# An antibody Fv against a TfoX N-terminal domain-containing protein

Target, a TfoX N-terminal domain-containing protein from Chloroflexota: MPEMPKFTKSSAEVVERFRAALDRHAAPDLVLKPMFGYQCAWINGNMATGLFADEWWVRVSEPDRDALLALPGAHPFEPMPGRSMGRYVVLPPDVAAGTADLDAWLTKAFEFTRSMPPKVK

Starting Fv, with heavy (HC) and light (LC) chains each numbered sequentially: VH: EVQLVESGAEVKKPGSSVKVSCMASGGTFDRSIFSWVRQAPGQGLEWMGGIATLFGLTNYAQKFQGRVTITADASTSTVYMELSSLRSEDTAVYYCARQEGDDDDFFYYDGLDVWGQGTTVTVSS VL: QSALTQPASLSGSPGQSITISCSGSSSDLGDNDDVSWYQQHPGKAPKLIIYDDSKRPSGVSDRLSGSKSGTTASLTISGLQAEDEADYYCSSIGIESFFVFGGGTKLTVL

This is the structural model for those sequences.
């Protein structure tokens, strides 16, 4: 069994960039709520985008997942080695650094997440 | 029906370590957060730390950082808590408890909805 | 000393309503910090009675209700019964701390 990883904080720089992006996309249905100590943005109880250490992932439709994974530097979100998380994709570093493409991918993530059934406890 | 069954009571000497187990049944082990919460005699509840099994991530309360280790074994659906350098003030009931996750974002569900029966650890010389 | 403050004890008579308060800083009990409540009878493990500020798990009486306003959460028990005599704990989940428990309130039904 692989050794369980310890919690690694997201750097202040990536947190600042993540929060600035959420402010640009602010909406009544977009909620910032941490996921096990990492920044995470939710829509109607579904995770849309978030941080895992210094990696910035998004949840998108399957066609957008395929398009994003075709970009250099993108990869499936695998918080545990060998265990991929479905439609979650880690953004390429240049996209995560805040170029124009970042907001386009975030828009796709929020649109997809809004299309999902809301989660009710 | 989800159940958490903890290992039996322990009597320990100061300076030693204790390892308590918590076996989960009837639920989705991989999509859960398991927490360890202790309660000293006549005192309140104190969160020690937790493990998000899907991500393999542990986090510990600052008070216990460096003394507590939480691990999980998916093949047996068991979570462990080991507390080292025991002192008399570590005498308490140790509970494991679960937050339920779902298929995509199991960290969202609040609340520790299932609790073990508690393991009494007594530290005396 | 707990990050969430509860009265140490409260009492009420059968049939009355009672409210247990839970207050904290904006970082521990703010708009984005969902509050849970637990009931613990002597010798027993705690039981989740309120989550997500105001929701009741299946099987929890509708006499128990939760609310949150500003940095204060409240648990209200209406129609007090002998079985409500227990310890009550609030909790919240912070960004870096995960779980924080209140100090607990001993409720006596006289």
């Amino acid at each position: 069994m692989p050794e369980m990883p310890k919690f690694t904080k997201s750097s202040a720089e990536v947190v600042e960039r993540f929060r600035a992006a959420l402010d640009r996309h602010a909406a009544p249905d977009l909620v910032l709520k941490p996921m096990f100590g990492y920044q995470c943005a939710w829509i109607n109880g579904n995770m849309a985008t978030g941080l895992f250490a210094d990696e910035w992932w998004v949840r998108v439709s399957e066609p957008d997942r395929d398009a994003l994974l075709a970009l250099p530097g993108a990869h499936p979100f695998e918080p545990m080695p060998g265990r991929s998380m479905g439609r979650y994709v880690v953004l390429p570093p240049d996209v995560a650094a805040g170029t124009a493409d970042l907001d386009a991918w975030l828009t796709k993530a929020f649109e997809f997440t809004r299309s999902m059934p809301p989660k009710v406890k | 029906e989800v159940q958490l069954v903890e290992s039996g009571a322990e009597v320990k000497k100061p300076g030693s370590s204790v390892k308590v187990s918590c076996m989960a049944s009837g639920g989705t082990f991989d999509r859960s957060i398991f927490s360890w919460v202790r309660q000293a005699p006549g005192q309140g509840l104190e969160w020690m730390g937790g493990i998000a099994t899907l991500f393999g991530l542990t986090n510990y309360a600052q008070k216990f950082q460096g003394r507590v280790t939480i691990t999980a074994d998916a093949s047996t659906s068991t979570v462990y808590m080991e507390l080292s350098s025991l002192r008399s003030e570590d005498t308490a009931v140790y509970y494991c408890a679960r937050q339920e996750g779902d298929d995509d974002d199991f960290f969202y569900y609040d609340g520790l909805d299932v609790w073990g029966q508690g393991t009494t650890v007594t530290v005396s010389s | 000393q707990s990050a969430l403050t509860q009265p140490a004890s409260l009492s009420g008579s059968p049939g009355q309503s009672i409210t247990i308060s839970c207050s904290g800083s904006s970082s521990d009990l703010g708009d984005n910090d969902d509050v849970s409540w637990y009931q613990q009878h002597p010798g027993k493990a705690p039981k989740l009675i309120i989550y997500d500020d105001s929701k009741r798990p299946s099987g929890v009486s509708d006499r128990l209700s939760g609310s949150k306003s500003g940095t204060t959460a409240s648990l209200t028990i209406s129609g007090l019964q002998a079985e409500d005599e227990a310890d009550y704990y609030c909790s919240s989940i912070g960004i870096e701390s995960f779980f924080v428990f209140g100090g607990g309130t001993k409720l006596t039904v006289l």

All structures and binding effects here were predicted by computation, and none was measured.

## The heavy-chain loops and their light-chain neighbours

Round 1 put tryptophan in place of HC Gly50, methionine in place of HC Asp104, tyrosine in place of HC Asp110 and glutamate in place of LC Phe98. On the target, the old residues had respectively grazed Phe36, paired with Arg59, grazed Lys121 and covered Phe36 and Gly37. The variant ranked worse than its parent, the starting design, and had no reliable pose. Added bulk or removal of the salt bridge may have been responsible.

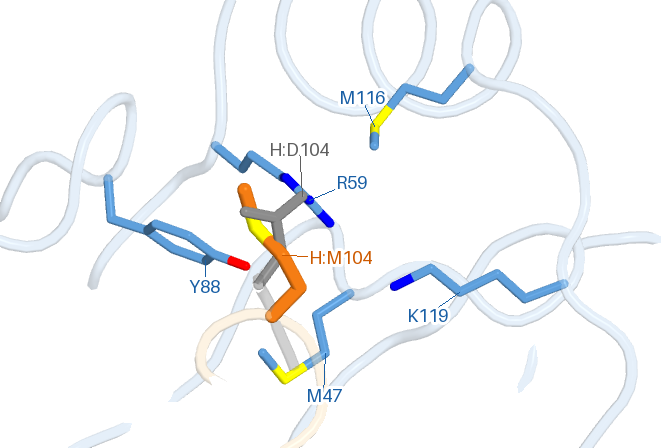
Methionine in place of HC Asp104 near target Arg59 and Lys119, with the old side chain gray, the new one orange and target residues blue. In every panel, a dashed line is a polar contact in that particular model; the text goes by what most predictions agree on, which may be fewer bonds.

Round 2 tried phenylalanine in place of HC Leu57, which lay among target Pro5, Phe36, Tyr38 and Phe52, and histidine in place of HC Tyr108, which met target Lys33 and Trp42. Predicted affinity decreased. The binding geometry was uncertain, but a rigid ring might fit that hydrophobic cluster less well than leucine.

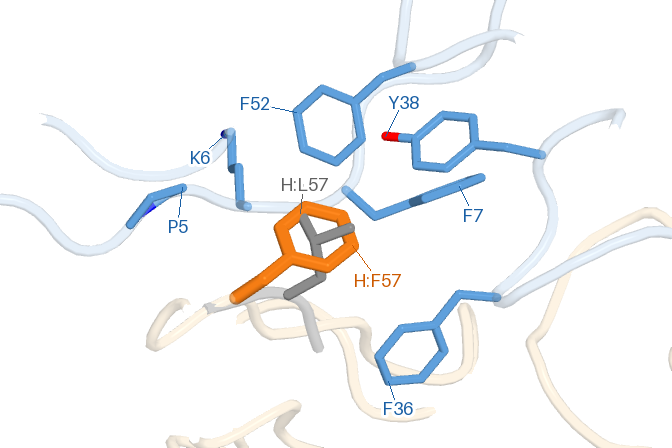
Phenylalanine in place of HC Leu57, among target Pro5, Phe36, Tyr38 and Phe52.

Round 3 combined arginine in place of HC Leu57, in that same cluster, with glutamate in place of HC Asp102, leucine in place of HC Tyr109 and aspartate in place of LC Glu96. The original acids had paired with target Lys119 and Lys9, and the tyrosine had leaned on target Lys121. This was a poorer predicted binder, with no dependable pose. Introducing charge among aromatic rings was one plausible cost.

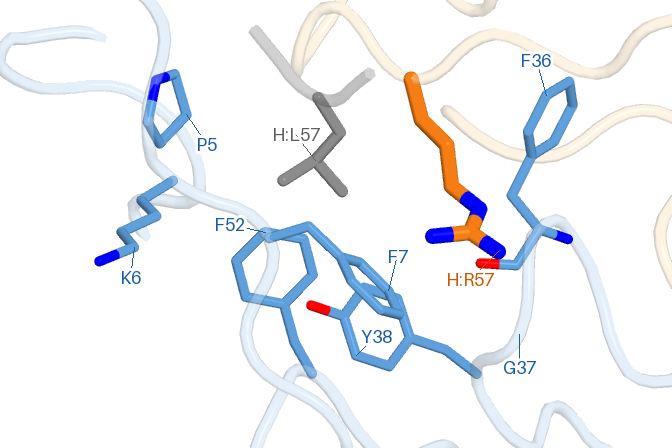
Arginine in place of HC Leu57, near target Phe7, Phe36 and Phe52.

## Around target Phe36

Round 4 introduced aspartate in place of HC Gly50, tyrosine in place of HC Asn59, lysine in place of LC Tyr51 and methionine in place of LC Phe98. The old tyrosine had hydrogen-bonded to the backbone of target Lys121; the others bordered target Phe36, with the asparagine also reaching Phe7. The ranking hardly moved. Both new HC residues contacted target Phe36 while both new LC residues disengaged, so gains and losses may have cancelled.

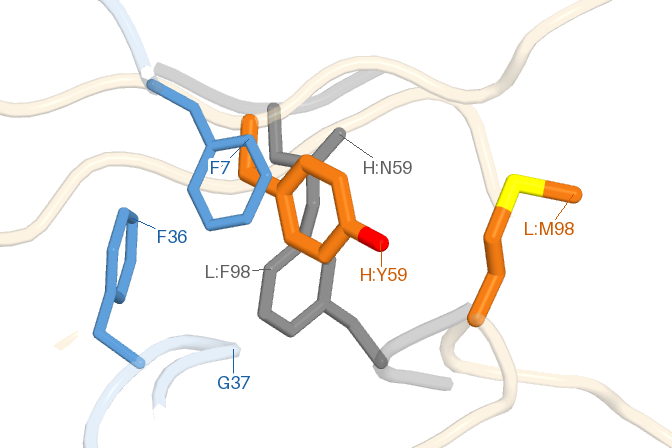
Tyrosine in place of HC Asn59 and methionine in place of LC Phe98, with target Phe7, Phe36 and Gly37.

In round 5, threonine went in place of HC Ile33, which rested on target Phe36, and glycine in place of HC Asp110, at the fringe of target Lys121. Predicted affinity stayed about level, and the parent was kept. Threonine preserved the contact, and the lost aspartate had apparently contributed little.

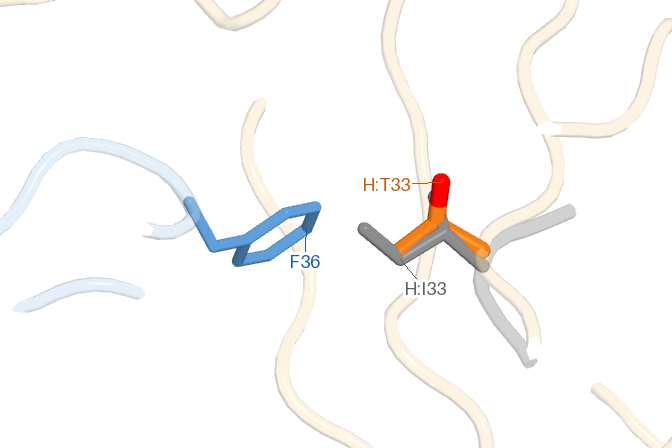
Threonine in place of HC Ile33, beside target Phe36.

Round 6 put tryptophan in place of both HC Gly50 and HC Asp110, which had only brushed target Phe36 and Lys121. The modelled interaction got weaker, and no convincing pose emerged. Both variants with HC Trp50 had now fared poorly, suggesting limited room there, although both also carried an aromatic at HC position 110.

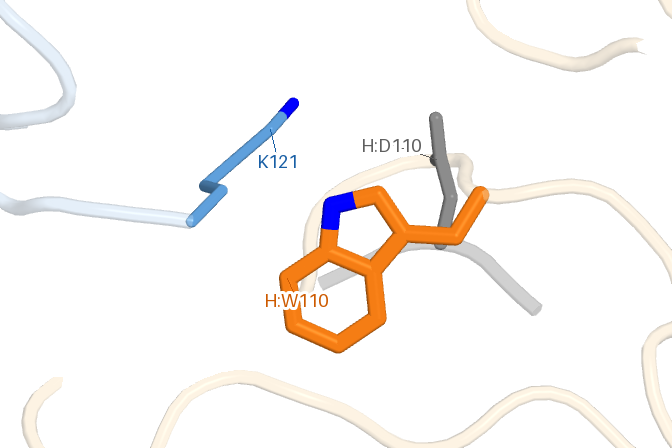
Tryptophan in place of HC Asp110, near target Lys121.

Round 7 used arginine in place of HC Leu57, glutamine in place of HC Asp104, glutamate in place of HC Tyr108 and lysine in place of LC Phe98. On the target, the leucine and phenylalanine had flanked Phe36, the aspartate had paired with Arg59, and the tyrosine had met Lys33 and Trp42. The design ranked far worse and could not be placed with confidence. Charging three largely nonpolar contacts while removing a salt bridge was probably too much.

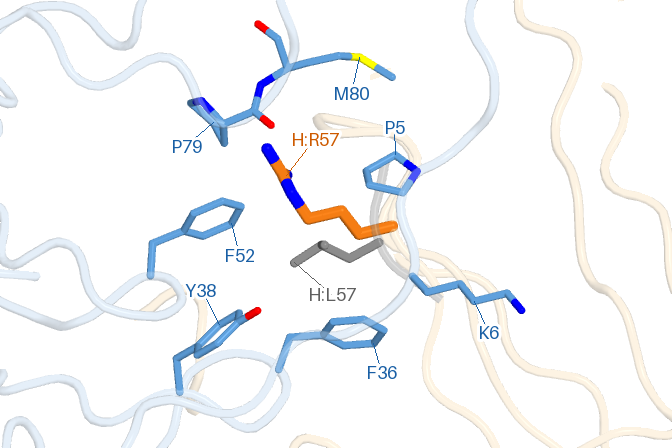
Arginine in place of HC Leu57, laid onto the parent's pose near target Pro5, Phe36, Tyr38 and Phe52.

## Toward target Met4 and Lys33

Round 8 brought leucine in place of HC Gly56, which skimmed target Met4, Pro5 and Met80, and arginine in place of HC Tyr108, against target Lys33 and Trp42. Predicted affinity increased, and this became the parent. The leucine settled against target Met4, the arginine lay along target Trp42 and Lys121, and LC Asp52 gained a salt bridge to target Lys33. Extra hydrophobic burial may have helped, though neither mutation was tested alone.

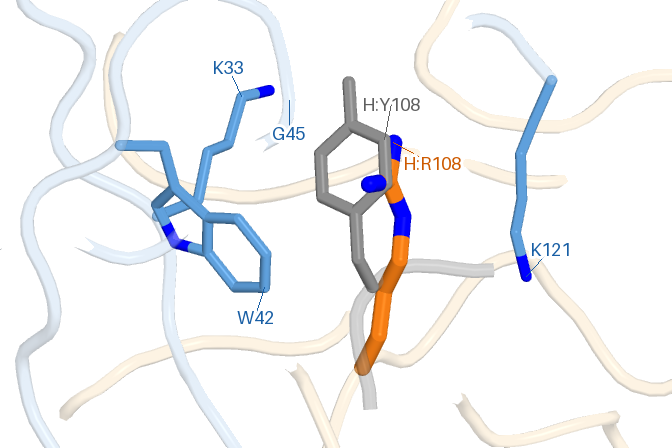
Arginine in place of HC Tyr108, with target Lys33, Trp42, Gly45 and Lys121.

Round 9 tested phenylalanine in place of HC Leu56, on target Met4, and alanine in place of HC Asn59, on target Phe7 and Phe36. It ranked about the same and was not carried forward. The ring added target Met80 while alanine gave up target Phe7, possibly an even trade.

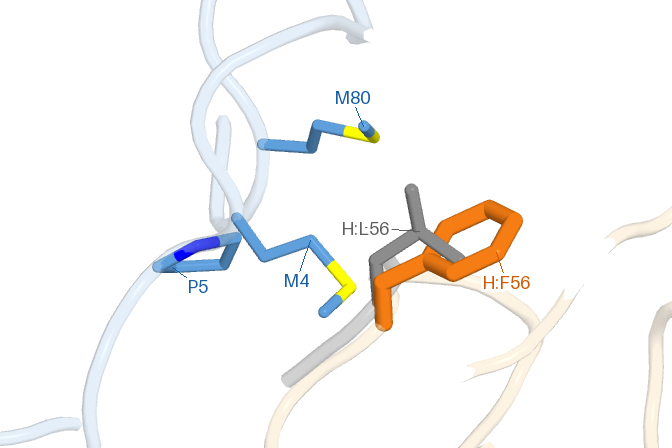
Phenylalanine in place of HC Leu56, near target Met4, Pro5 and Met80.

Round 10 set leucine in place of LC Asp33, which grazed target Lys33, and asparagine in place of LC Phe98, over target Phe36 and Gly37. The modelled interaction was essentially unchanged, so the parent stayed. Leucine found target Pro34 and asparagine made no lasting contact. As in round 4, the ring seemed dispensable, or its loss was offset.

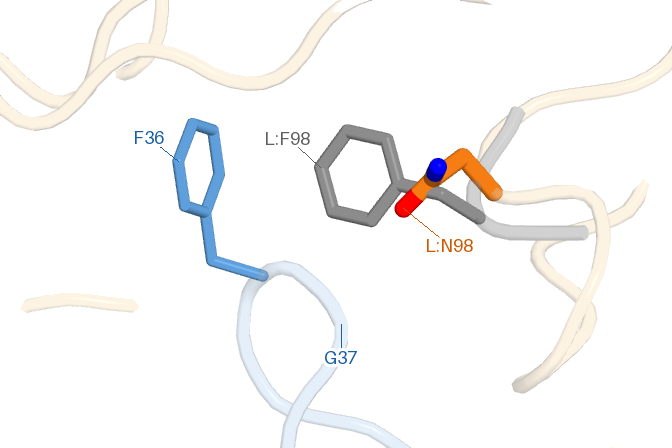
Asparagine in place of LC Phe98, beside target Phe36 and Gly37.

## From target Pro34 to Met85

Round 11 put tyrosine in place of HC Leu54, alanine in place of HC Thr58, leucine in place of HC Phe107 and glutamate in place of LC Ile93. The first two old residues had made backbone hydrogen bonds to target Arg83 and Phe7; the phenylalanine had covered target Met35 and Phe36, and the isoleucine Pro34. The result was a better predicted binder and became the parent. Tyrosine kept its bond and added target Met85, while the other three sites loosened. HC Phe55 gained target Met35 and Phe52, so the benefit may have come from collective repacking.

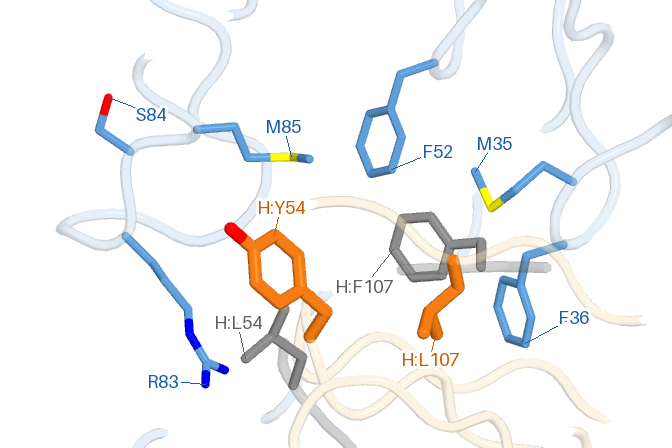
Tyrosine in place of HC Leu54 and leucine in place of HC Phe107, with target Met35, Phe36, Arg83 and Met85.

Round 12 tried tyrosine in place of HC Ala52, which sat against target Phe36, and isoleucine in place of LC Gly94, which brushed target Pro34 and Gly37. Predicted affinity decreased sharply. There was no trustworthy pose to inspect, but both small residues may have occupied spaces too tight for larger ones.

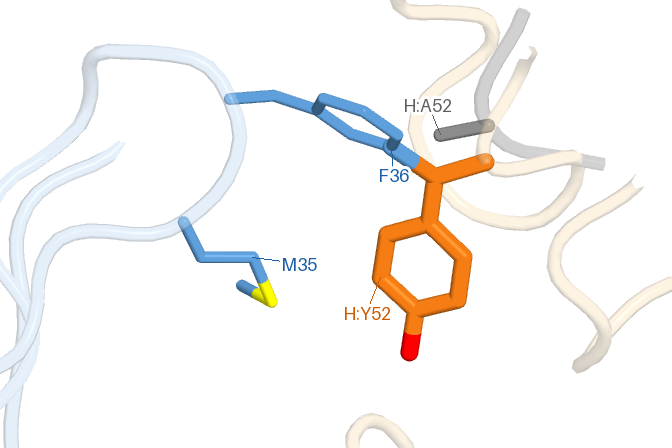
Tyrosine in place of HC Ala52, near target Met35 and Phe36.

## The CDR3 loops and the basic rim

Round 13 introduced glutamine in place of HC Asp105 and leucine in place of HC Phe106. The aspartate had lightly touched target Met85, Arg87 and Tyr88, while the ring had nestled among target Met35, Met47, Trp57, Phe77, Met85 and Tyr88. The variant ranked better, and both mutations were kept. Glutamine hydrogen-bonded to target Arg59 and the backbone of Gly45 and Met47, and HC Asp104 regained its salt bridge to target Arg59. Leucine retained only target Met85, so the polar gains presumably outweighed the lost packing.

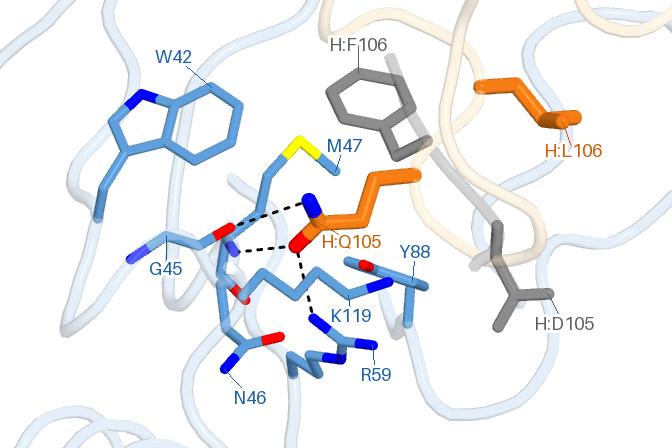
Glutamine in place of HC Asp105 and leucine in place of HC Phe106, with target Gly45, Met47, Arg59 and Tyr88.

Round 14 put glutamate in place of both HC Gly111, which had no steady partner, and LC Ile95, which lay on target Pro34, Gly37, Tyr38 and Gln39. The modelled interaction got stronger, giving a new parent. HC Glu111 formed a salt bridge with target Lys121 and LC Glu95 with target Arg19. Matching these positive charges apparently repaid the loss of the isoleucine's contacts.

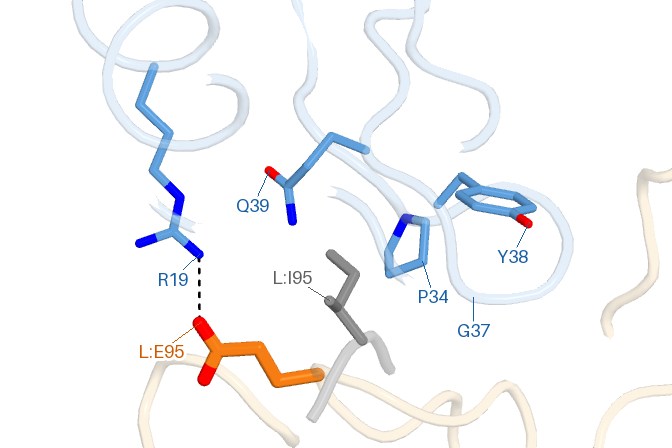
Glutamate in place of LC Ile95, with target Arg19, Pro34 and Tyr38.

Round 15 tested arginine in place of HC Tyr54, which leaned on target Arg83, and phenylalanine in place of HC Leu107, by then touching target Met35, Phe36, Pro79 and Met85. This design was expected to be a much weaker binder and was dropped. Arginine kept only the backbone bond to target Arg83, and phenylalanine contacted only target Phe36. Repulsion between the arginines, a poorly fitting ring, or both could explain the fall.

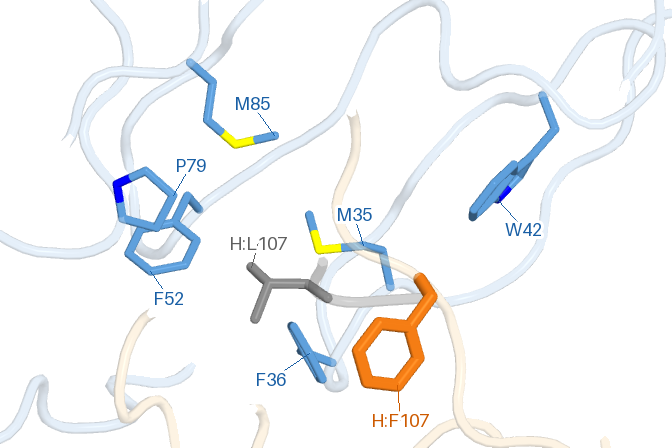
Phenylalanine in place of HC Leu107, among target Met35, Phe36, Pro79 and Met85.

## The whole interface

The best design came from round 14 and carried the mutations of rounds 8, 11, 13 and 14. It ranked far better than the start, with a confidently predicted interface.

Its sequence: VH: EVQLVESGAEVKKPGSSVKVSCMASGGTFDRSIFSWVRQAPGQGLEWMGGIATYFLLANYAQKFQGRVTITADASTSTVYMELSSLRSEDTAVYYCARQEGDDDQLLRYDELDVWGQGTTVTVSS VL: QSALTQPASLSGSPGQSITISCSGSSSDLGDNDDVSWYQQHPGKAPKLIIYDDSKRPSGVSDRLSGSKSGTTASLTISGLQAEDEADYYCSSEGEESFFVFGGGTKLTVL

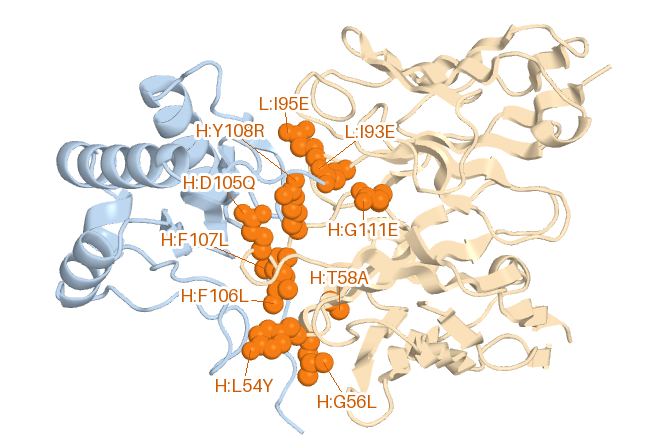
The final complex, with the target pale blue, the binder pale orange and side chains that differ from the start as orange spheres.

Because mutations always came in groups, preferences at single positions remained inferences. The predictions favored a mostly nonpolar centre around target Phe36, formed by HC Ile33, a small HC Ala52, HC Leu57 and HC Leu107. Beside it, aromatic HC Tyr54 and HC Phe55 covered the target's loop from Pro79 to Met85, and HC Leu56 reached target Met4 and Met80.

At the rim, they favored acids facing basic target residues: HC Asp104 with Arg59 and Lys119, HC Asp110 and HC Glu111 with Lys121, LC Asp34 with Lys33, and LC Glu95 with Arg19. HC Gln105 and HC Arg108 supplied hydrogen bonds to the target's backbone, the latter despite nearby lysines.

The predictions disfavored combinations with large residues at HC positions 50 and 52 or LC position 94, arginine or phenylalanine in place of HC Leu57, or HC Arg54 together with HC Phe107.